Binder replacements against a Legionella GGDEF domain

The target is a Legionella regulatory protein (GGDEF domain).

Target sequence: MHLKQLIYTSKALPQVKTQDIEDIWEQSTVNNKKHGVTGVLLFNKFKFVQILEGDCAAISSLYHLITQDKRHHDVLLIGCQDIVERDFPFWSMGYIAEIMVNKSIILRYSSDEEFQPEQMKYESLRRMLIQLSASKLNMT

Starting binder: MEEKFTKEELEIIIGLRMMGKALGVPDPDAAIEEIFSSDEELEEKIKKAYERFKKYFKKKGIDPDEELKKILN

The two are predicted to dock like this:
Amino acid sequence: MHLKQLIYTSKALPQVKTQDIEDIWEQSTVNNKKHGVTGVLLFNKFKFVQILEGDCAAISSLYHLITQDKRHHDVLLIGCQDIVERDFPFWSMGYIAEIMVNKSIILRYSSDEEFQPEQMKYESLRRMLIQLSASKLNMT
Amino acid sequence: MEEKFTKEELEIIIGLRMMGKALGVPDPDAAIEEIFSSDEELEEKIKKAYERFKKYFKKKGIDPDEELKKILN
């Protein structure tokens, strides 16, 4: 059995509320713990970015549920890859609580200072999420 | 009451509420709603939120002034 890592982006509905974000995070935490999955969730500019790590069957099952979730749309699979070790081994689902991803961080991983994760390469998003998850402003 | 806010304002409100939760603020939703009910400029509302959360930033070893600068460039 080998570990997979998956990154997707999506867009929140215009009527999204704080409670919706909190519910998504809490539900992800429960589902991930149940399936031995780890990862982090970022919400910014009305977009979600999520990275998931775990067994292939578990990741596939959870991604299926994510695509059916009506609280977002335009779900885009950025990629899925084999990994030798988890990037987030102790987080069932971390939430990155940065109010905004500042331009200097975006430009480190993109040629465009605007936050457009759906146009970023897998490795760029992975490294950006790792950097943001190191902040003391996260929930685990 | 979120129907009265621009998309930019709503994004900031959600972000501040989630940040408050991450900091361990007791009722960040109510605190942010109170601040954003005024007719002040958005920048002043953001400053008030960071001031309101100041001791919770410090409890986590975070400098609230440095964090605020990242937002108000």

All structures and binding effects here are computed predictions, and none was measured.

Round 1. Leu16, in the binder's first helix, rests against target Ile99. In which direction does Leu16→Phe move binding? Prediction: Sharply downward. No reliable bound arrangement emerges, perhaps because the rigid ring fits less well than leucine. The starting binder remains the best design so far.

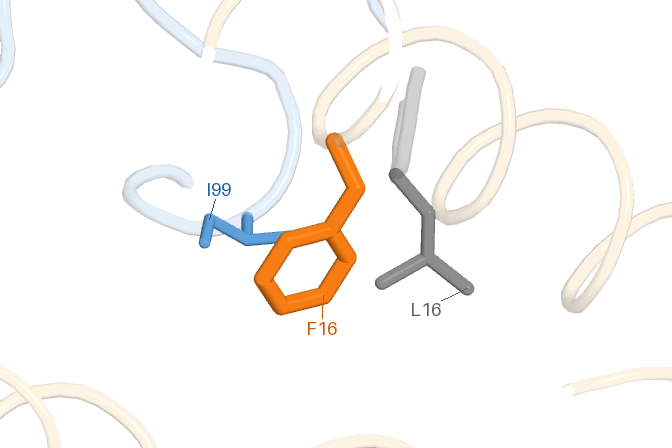
Leu16→Phe beside target Ile99, with the old side chain gray, the new one orange and target residues blue. Here and below, any dashes link polar atoms that lie close in one sampled model; only those that persist from model to model count as bonds in the text.

Round 2. Leu10, in the same helix, only grazes target Phe46. Would Leu10→Arg hurt binding? Prediction: No, it should help. Arginine lies against target Phe46 and hydrogen-bonds to the backbone of target Pro14 and Val16, although binder Tyr50 leaves target Ile99. Its long side chain probably anchors the helix to loop carbonyls, which leucine cannot bond to. This becomes the best design so far.

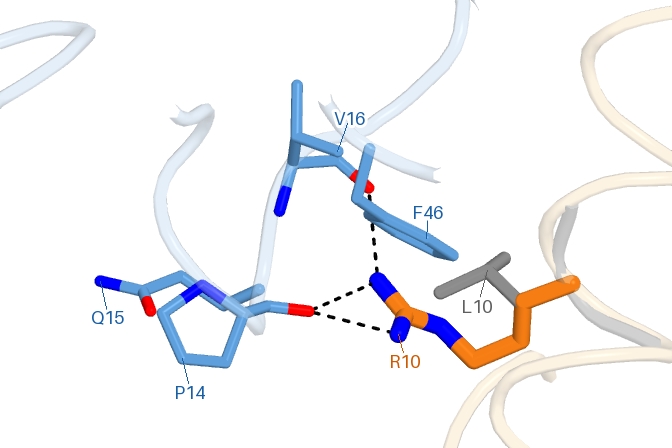
Leu10→Arg with target Pro14, Gln15, Val16 and Phe46.

Round 3. Asp29, in the binder's second helix, brushes target Thr18. Is binding enhanced by Asp29→Lys? Prediction: No, greatly diminished. Lysine hydrogen-bonds to target Gln19, but binder Lys21 loses its salt bridge to target Glu22, and binder Met18 leaves target Ile21. Reversing the charge may unsettle these neighbors. Asp29 stays.

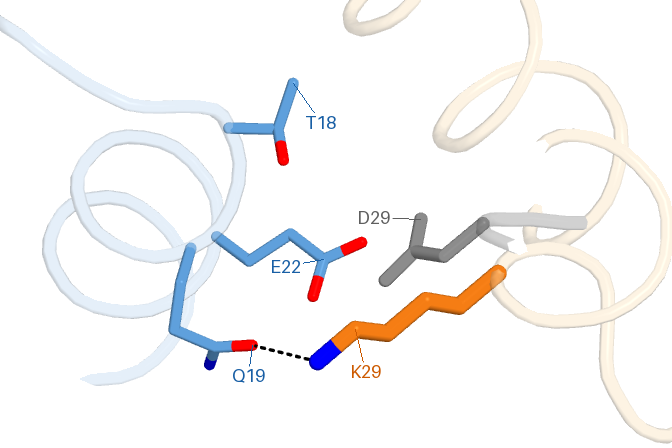
Asp29→Lys with target Thr18, Gln19 and Glu22.

Round 4. Arg17, in the binder's first helix, leans on target Thr18. Does Arg17→Leu enhance binding? Prediction: No, it reduces binding severely. The complex cannot be modelled with confidence. A branched hydrocarbon may be a poor neighbor for this polar threonine, and the replacement is dropped.

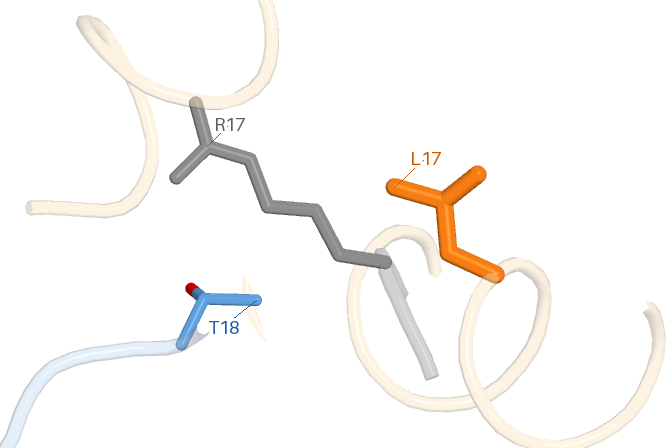
Arg17→Leu beside target Thr18.

Round 5. Ile62, in a binder loop, sits against target Lys136 and Leu137. Should I expect Ile62→Tyr to leave binding intact, or change it? Prediction: Change it, much for the worse. Tyrosine keeps both partners and adds hydrogen bonds to their backbone, so the contacts do not explain the loss. Isoleucine stays.

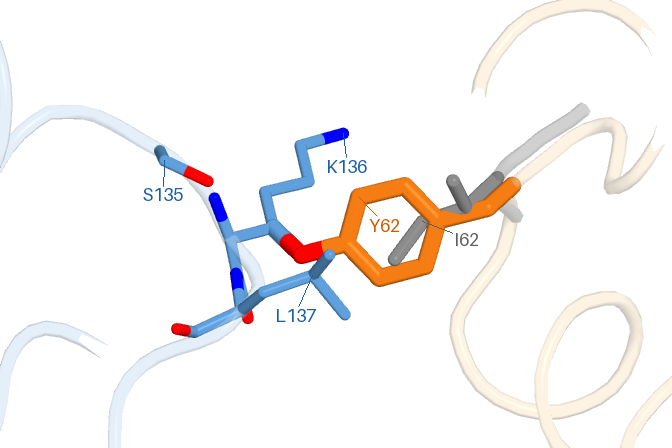
Ile62→Tyr with target Ser135, Lys136 and Leu137.

Round 6. At that same spot beside target Lys136 and Leu137, does Ile62→Glu make the binder stick better? Prediction: No, it makes binding much worse. Glutamate touches both but forms no salt bridge with the lysine. Binder Met19 leaves target Leu137, and binder Glu11 loses its hydrogen bond to the target Lys45 backbone. With tyrosine also disfavored, the site seems to prefer a compact, nonpolar side chain, and Ile62 is retained.

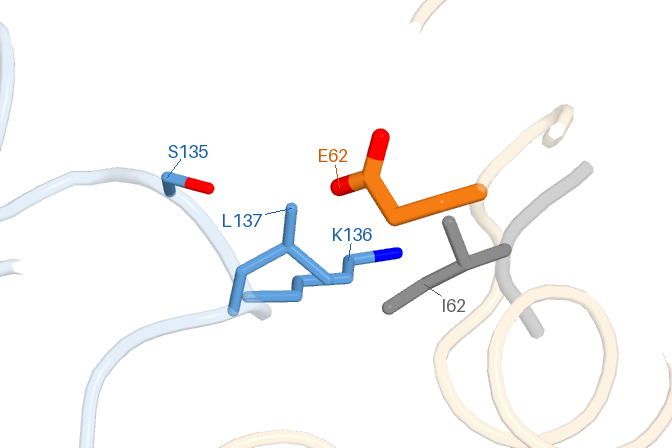
Ile62→Glu with target Ser135, Lys136 and Leu137.

Round 7. Phe57, in the binder's third helix, presses against target Leu137. Which way does Phe57→Leu shift binding? Prediction: Steeply downward. Leucine hardly reaches its partner, while binder Ile14 and Met18 lose target Val16 and Ile21, respectively. The ring probably fills space that leucine leaves open, and Phe57 stays.

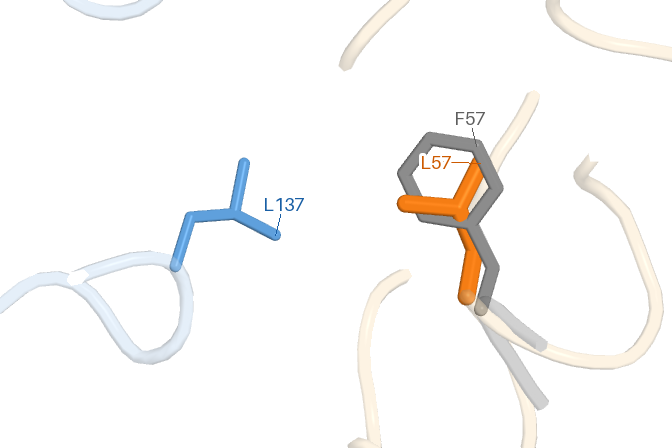
Phe57→Leu beside target Leu137.

Round 8. Binder Arg17 still leans on target Thr18. Would Arg17→Ser hurt binding? Prediction: No, it should improve it. Serine keeps that contact. Binder Arg10 trades target Phe46 for target Gln15, hydrogen-bonding to its backbone, and binder Ile14 gains target Lys17. A small polar residue may let the helix settle closer than arginine or leucine allows. The best design so far now carries Arg10 and Ser17.

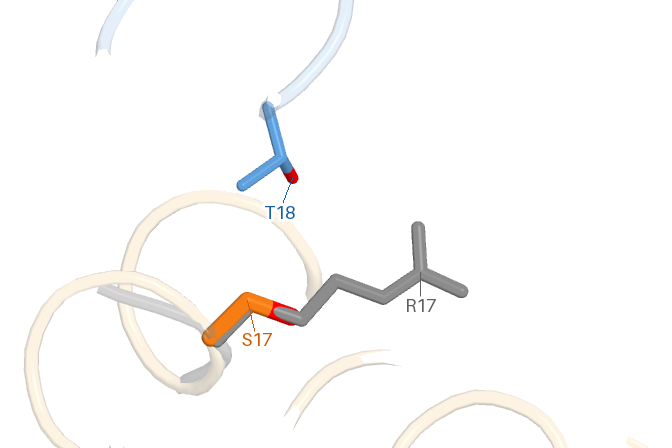
Arg17→Ser beside target Thr18.

Round 9. Ala22, in the binder's first helix, touches target Met139. Is binding enhanced by Ala22→Val? Prediction: No, diminished. Valine meets target Trp25, Ala97 and Thr140 instead, while binder Arg10 lets go of target Gln15. The branched side chain may nudge the helix out of position, so alanine stays.

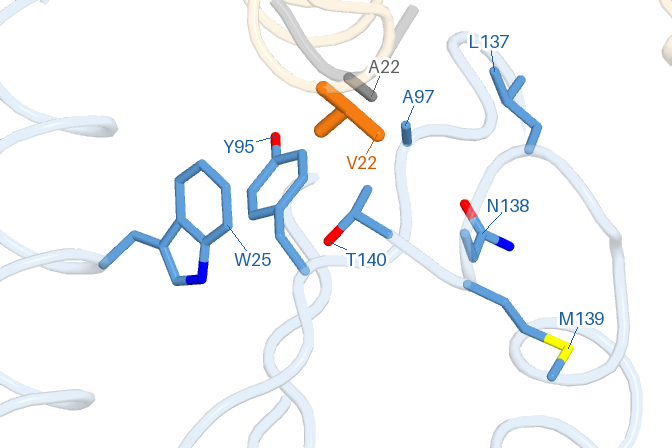
Ala22→Val with target Trp25, Ala97, Met139 and Thr140.

Round 10. Ile14, in the binder's first helix, nestles among target Val16, Lys17, Thr18 and Phe43. Does Ile14→Phe enhance binding? Prediction: No, it reduces binding greatly. The ring exchanges target Val16 for Ile21, binder Arg10 loses target Gln15, and binder Ser17 loses target Thr18. The extra bulk probably props the helix away, and the replacement is discarded.

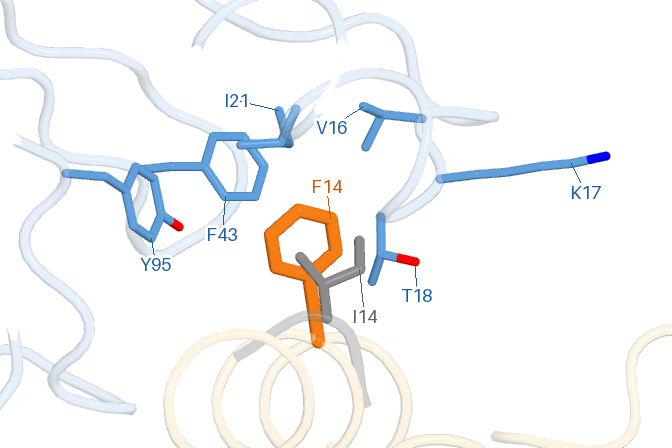
Ile14→Phe with target Val16, Lys17, Thr18, Ile21 and Phe43.

Round 11. Glu67, in the binder's fourth helix, touches target Leu137 and lies near the similarly charged target Glu98. Should I expect Glu67→Met to preserve binding, or change it? Prediction: Change it, considerably for the worse. Methionine removes the charge pairing and meets target Met100, but binder Ile71 loses that same partner, and binder Phe57 leaves target Leu137. Disturbed packing may outweigh any relief from repulsion. Glu67 stays.

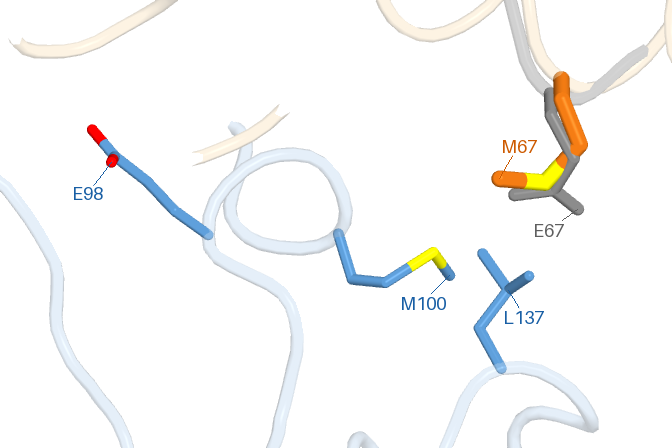
Glu67→Met with target Glu98, Met100 and Leu137.

Round 12. Met19, in the binder's first helix, spans target Ile99 and Leu137. Does Met19→Tyr make the binder stick better? Prediction: No, binding gets far worse. Tyrosine keeps both and adds target Ala97, but binder Phe57 loses target Leu137 and binder Arg10 loses target Gln15. Flexible methionine likely fits this hydrophobic patch better than a stiff ring, and it is kept.

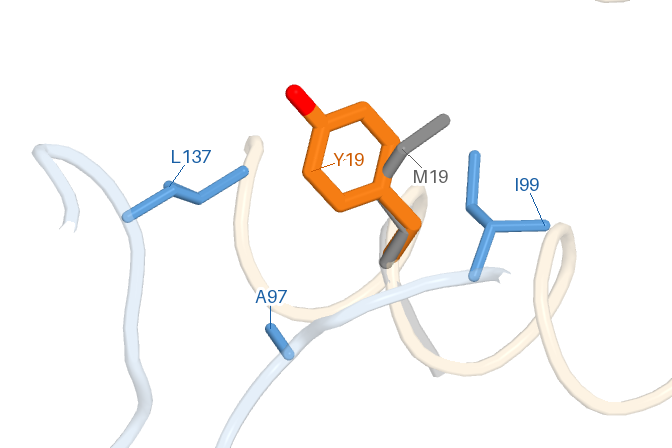
Met19→Tyr with target Ala97, Ile99 and Leu137.

Round 13. Binder Leu16 still rests against target Ile99. With Arg10 and Ser17 present, in which direction does Leu16→Phe move binding? Prediction: Sharply downward again. This time the ring is modelled against target Ile99, but binder Arg10 loses its hydrogen bond to target Gln15, and binder Glu67 leaves target Leu137. Both backgrounds suggest a poor fit for the ring, so leucine stays.

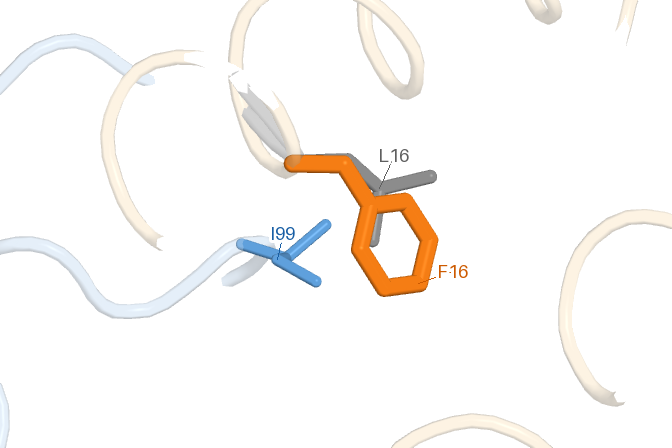
Leu16→Phe beside target Ile99.

Round 14. Binder Arg10 hydrogen-bonds to the backbone of target Pro14, Gln15 and Val16. Would Arg10→Tyr hurt binding? Prediction: Yes, badly. No dependable complex emerges. Tyrosine's hydroxyl presumably cannot reproduce the spread of hydrogen bonds that arginine's guanidinium group offers. Arg10 stays.

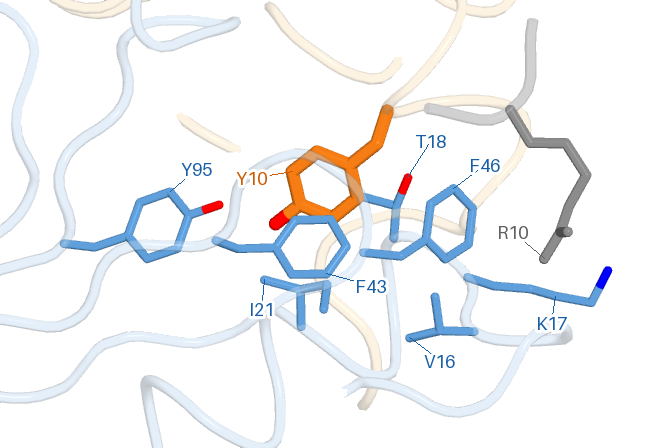
Arg10→Tyr laid onto the earlier design's pose, with target Val16, Lys17, Phe43 and Phe46.

Round 15. Lys70, in the binder's fourth helix, skims target Asn102. Is binding enhanced by Lys70→Arg? Prediction: No, strongly diminished. Arginine keeps the charge and the faint contact. Binder Arg10 slips from target Gln15 and binder Glu67 from target Leu137, but nothing local explains so large a drop. Lysine is retained.

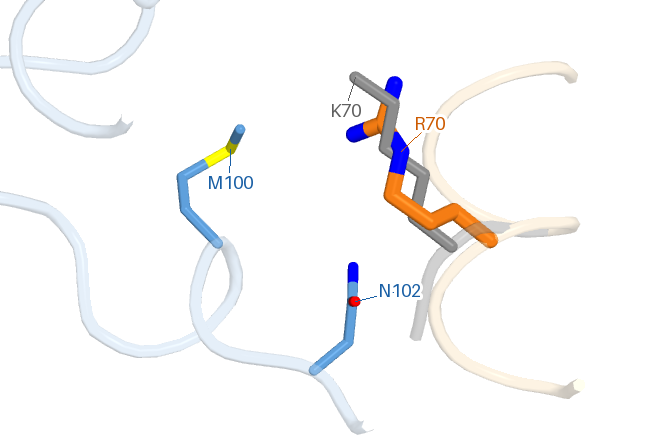
Lys70→Arg with target Met100 and Asn102.

Round 16. Ile12, in the binder's first helix, makes only glancing contact with target Met100. Does Ile12→Leu enhance binding? Prediction: No, it reduces binding. Leucine's contact is just as light, while binder Phe57 loses target Leu137. The different branching may alter the binder's own packing. Ile12 stays.

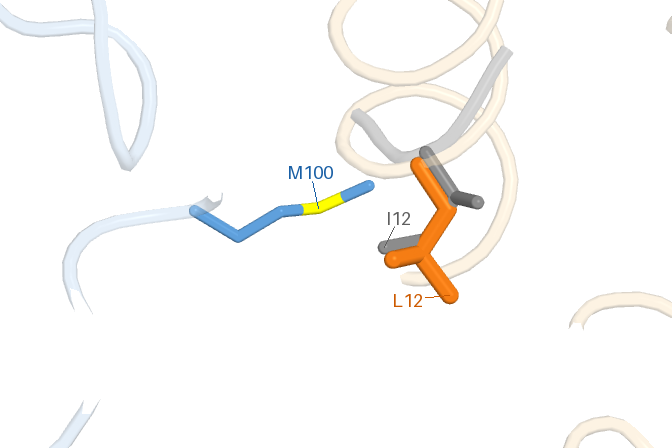
Ile12→Leu beside target Met100.

Round 17. Binder Phe57 still presses against target Leu137. Should I expect Phe57→Met to leave binding intact, or change it? Prediction: Change it, much for the worse. Methionine finds no lasting target partner, binder Met19 leaves target Ile99, and binder Glu67 leaves target Leu137. As with leucine, hydrophobicity without the ring's shape seems insufficient, and phenylalanine stays.

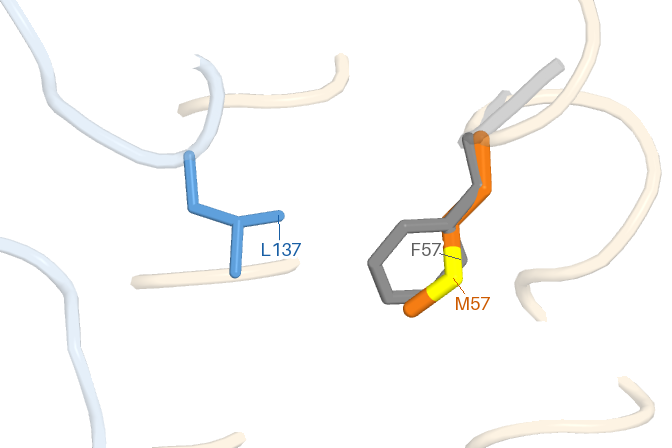
Phe57→Met beside target Leu137.

Round 18. Ile46, in the binder's third helix, just reaches target Ile99. Does Ile46→Leu make the binder stick better? Prediction: No, it makes binding far worse. Leucine has no consistent contact with the target, though losing so slight a touch hardly accounts for the outcome. The replacement is dropped.

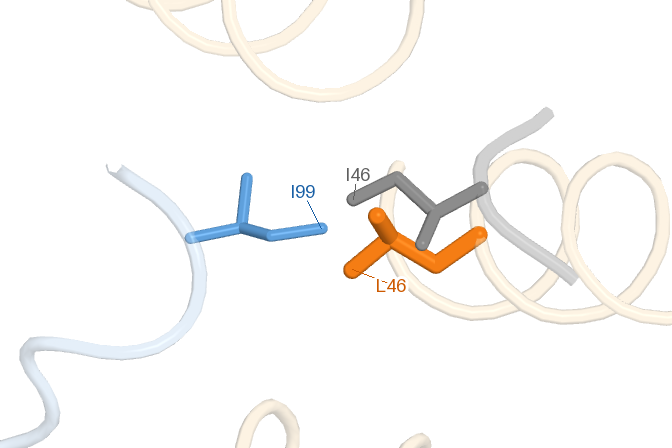
Ile46→Leu beside target Ile99.

Round 19. Binder Arg10 still holds the backbone of target Pro14, Gln15 and Val16. Which way does Arg10→Leu, restoring the original residue, shift binding? Prediction: Steeply downward. The binder's placement becomes uncertain, probably because leucine's side chain cannot hydrogen-bond to the loop. Ser17 apparently cannot compensate, and arginine stays.

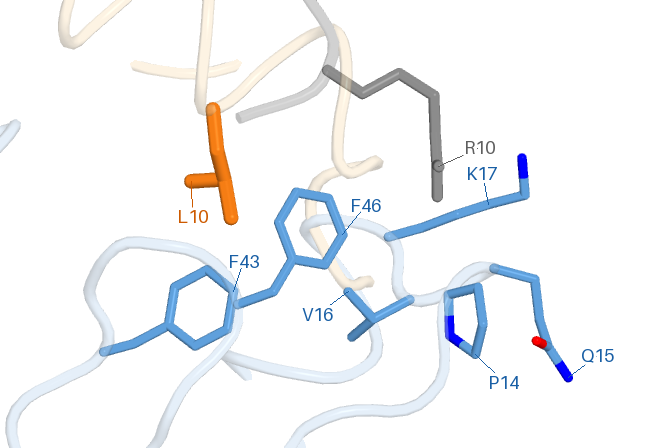
Arg10→Leu laid onto the earlier design's pose, with target Pro14, Gln15, Val16 and Phe46.

The best design overall comes from round 8 and carries Leu10→Arg/Arg17→Ser. Its interface is modelled with confidence, and it is predicted to bind far better than the starting binder.

Final binder: MEEKFTKEEREIIIGLSMMGKALGVPDPDAAIEEIFSSDEELEEKIKKAYERFKKYFKKKGIDPDEELKKILN

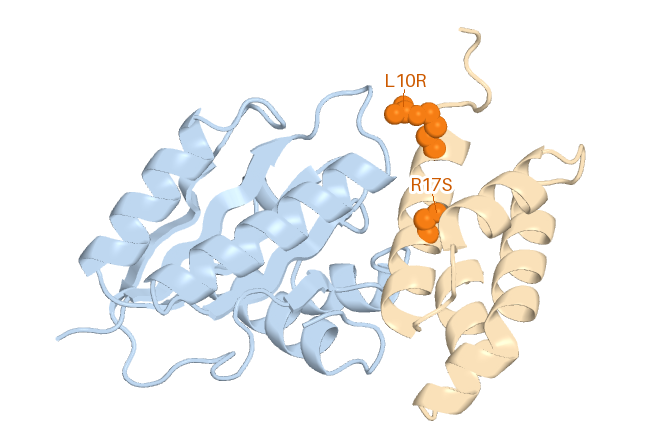
The final complex, with the target pale blue, the binder pale orange and the side chains that differ from the start as orange spheres.

The predictions favor a first helix anchored by a long hydrogen-bond donor, Arg10, against the backbone of target Pro14, Gln15 and Val16. Nearby, they favor aliphatic binder Ile14 against target Val16 and Phe43, and small, polar binder Ser17 beside target Thr18. The modelled interface also includes salt bridges from binder Glu11 and Lys21 to target Lys45 and Glu22, respectively, and binder Met18 against target Ile21 and Tyr95, though none of these binder residues was replaced.

Around target Ile99 and Leu137, the predictions favor closely fitted nonpolar binder side chains: Leu16, flexible Met19, aromatic Phe57 and compact Ile62, with small Ala22 beside target Met139. They argue against rings at binder positions 10, 14, 16, 19 and 62, leucine at 17, glutamate at 62, and giving up the ring at 57. Even at lightly touching positions, reversing the charge of binder Asp29 or making conservative replacements at Ile12, Ile46 and Lys70 weakens predicted binding, as does swapping Glu67 for methionine to remove an apparent repulsion.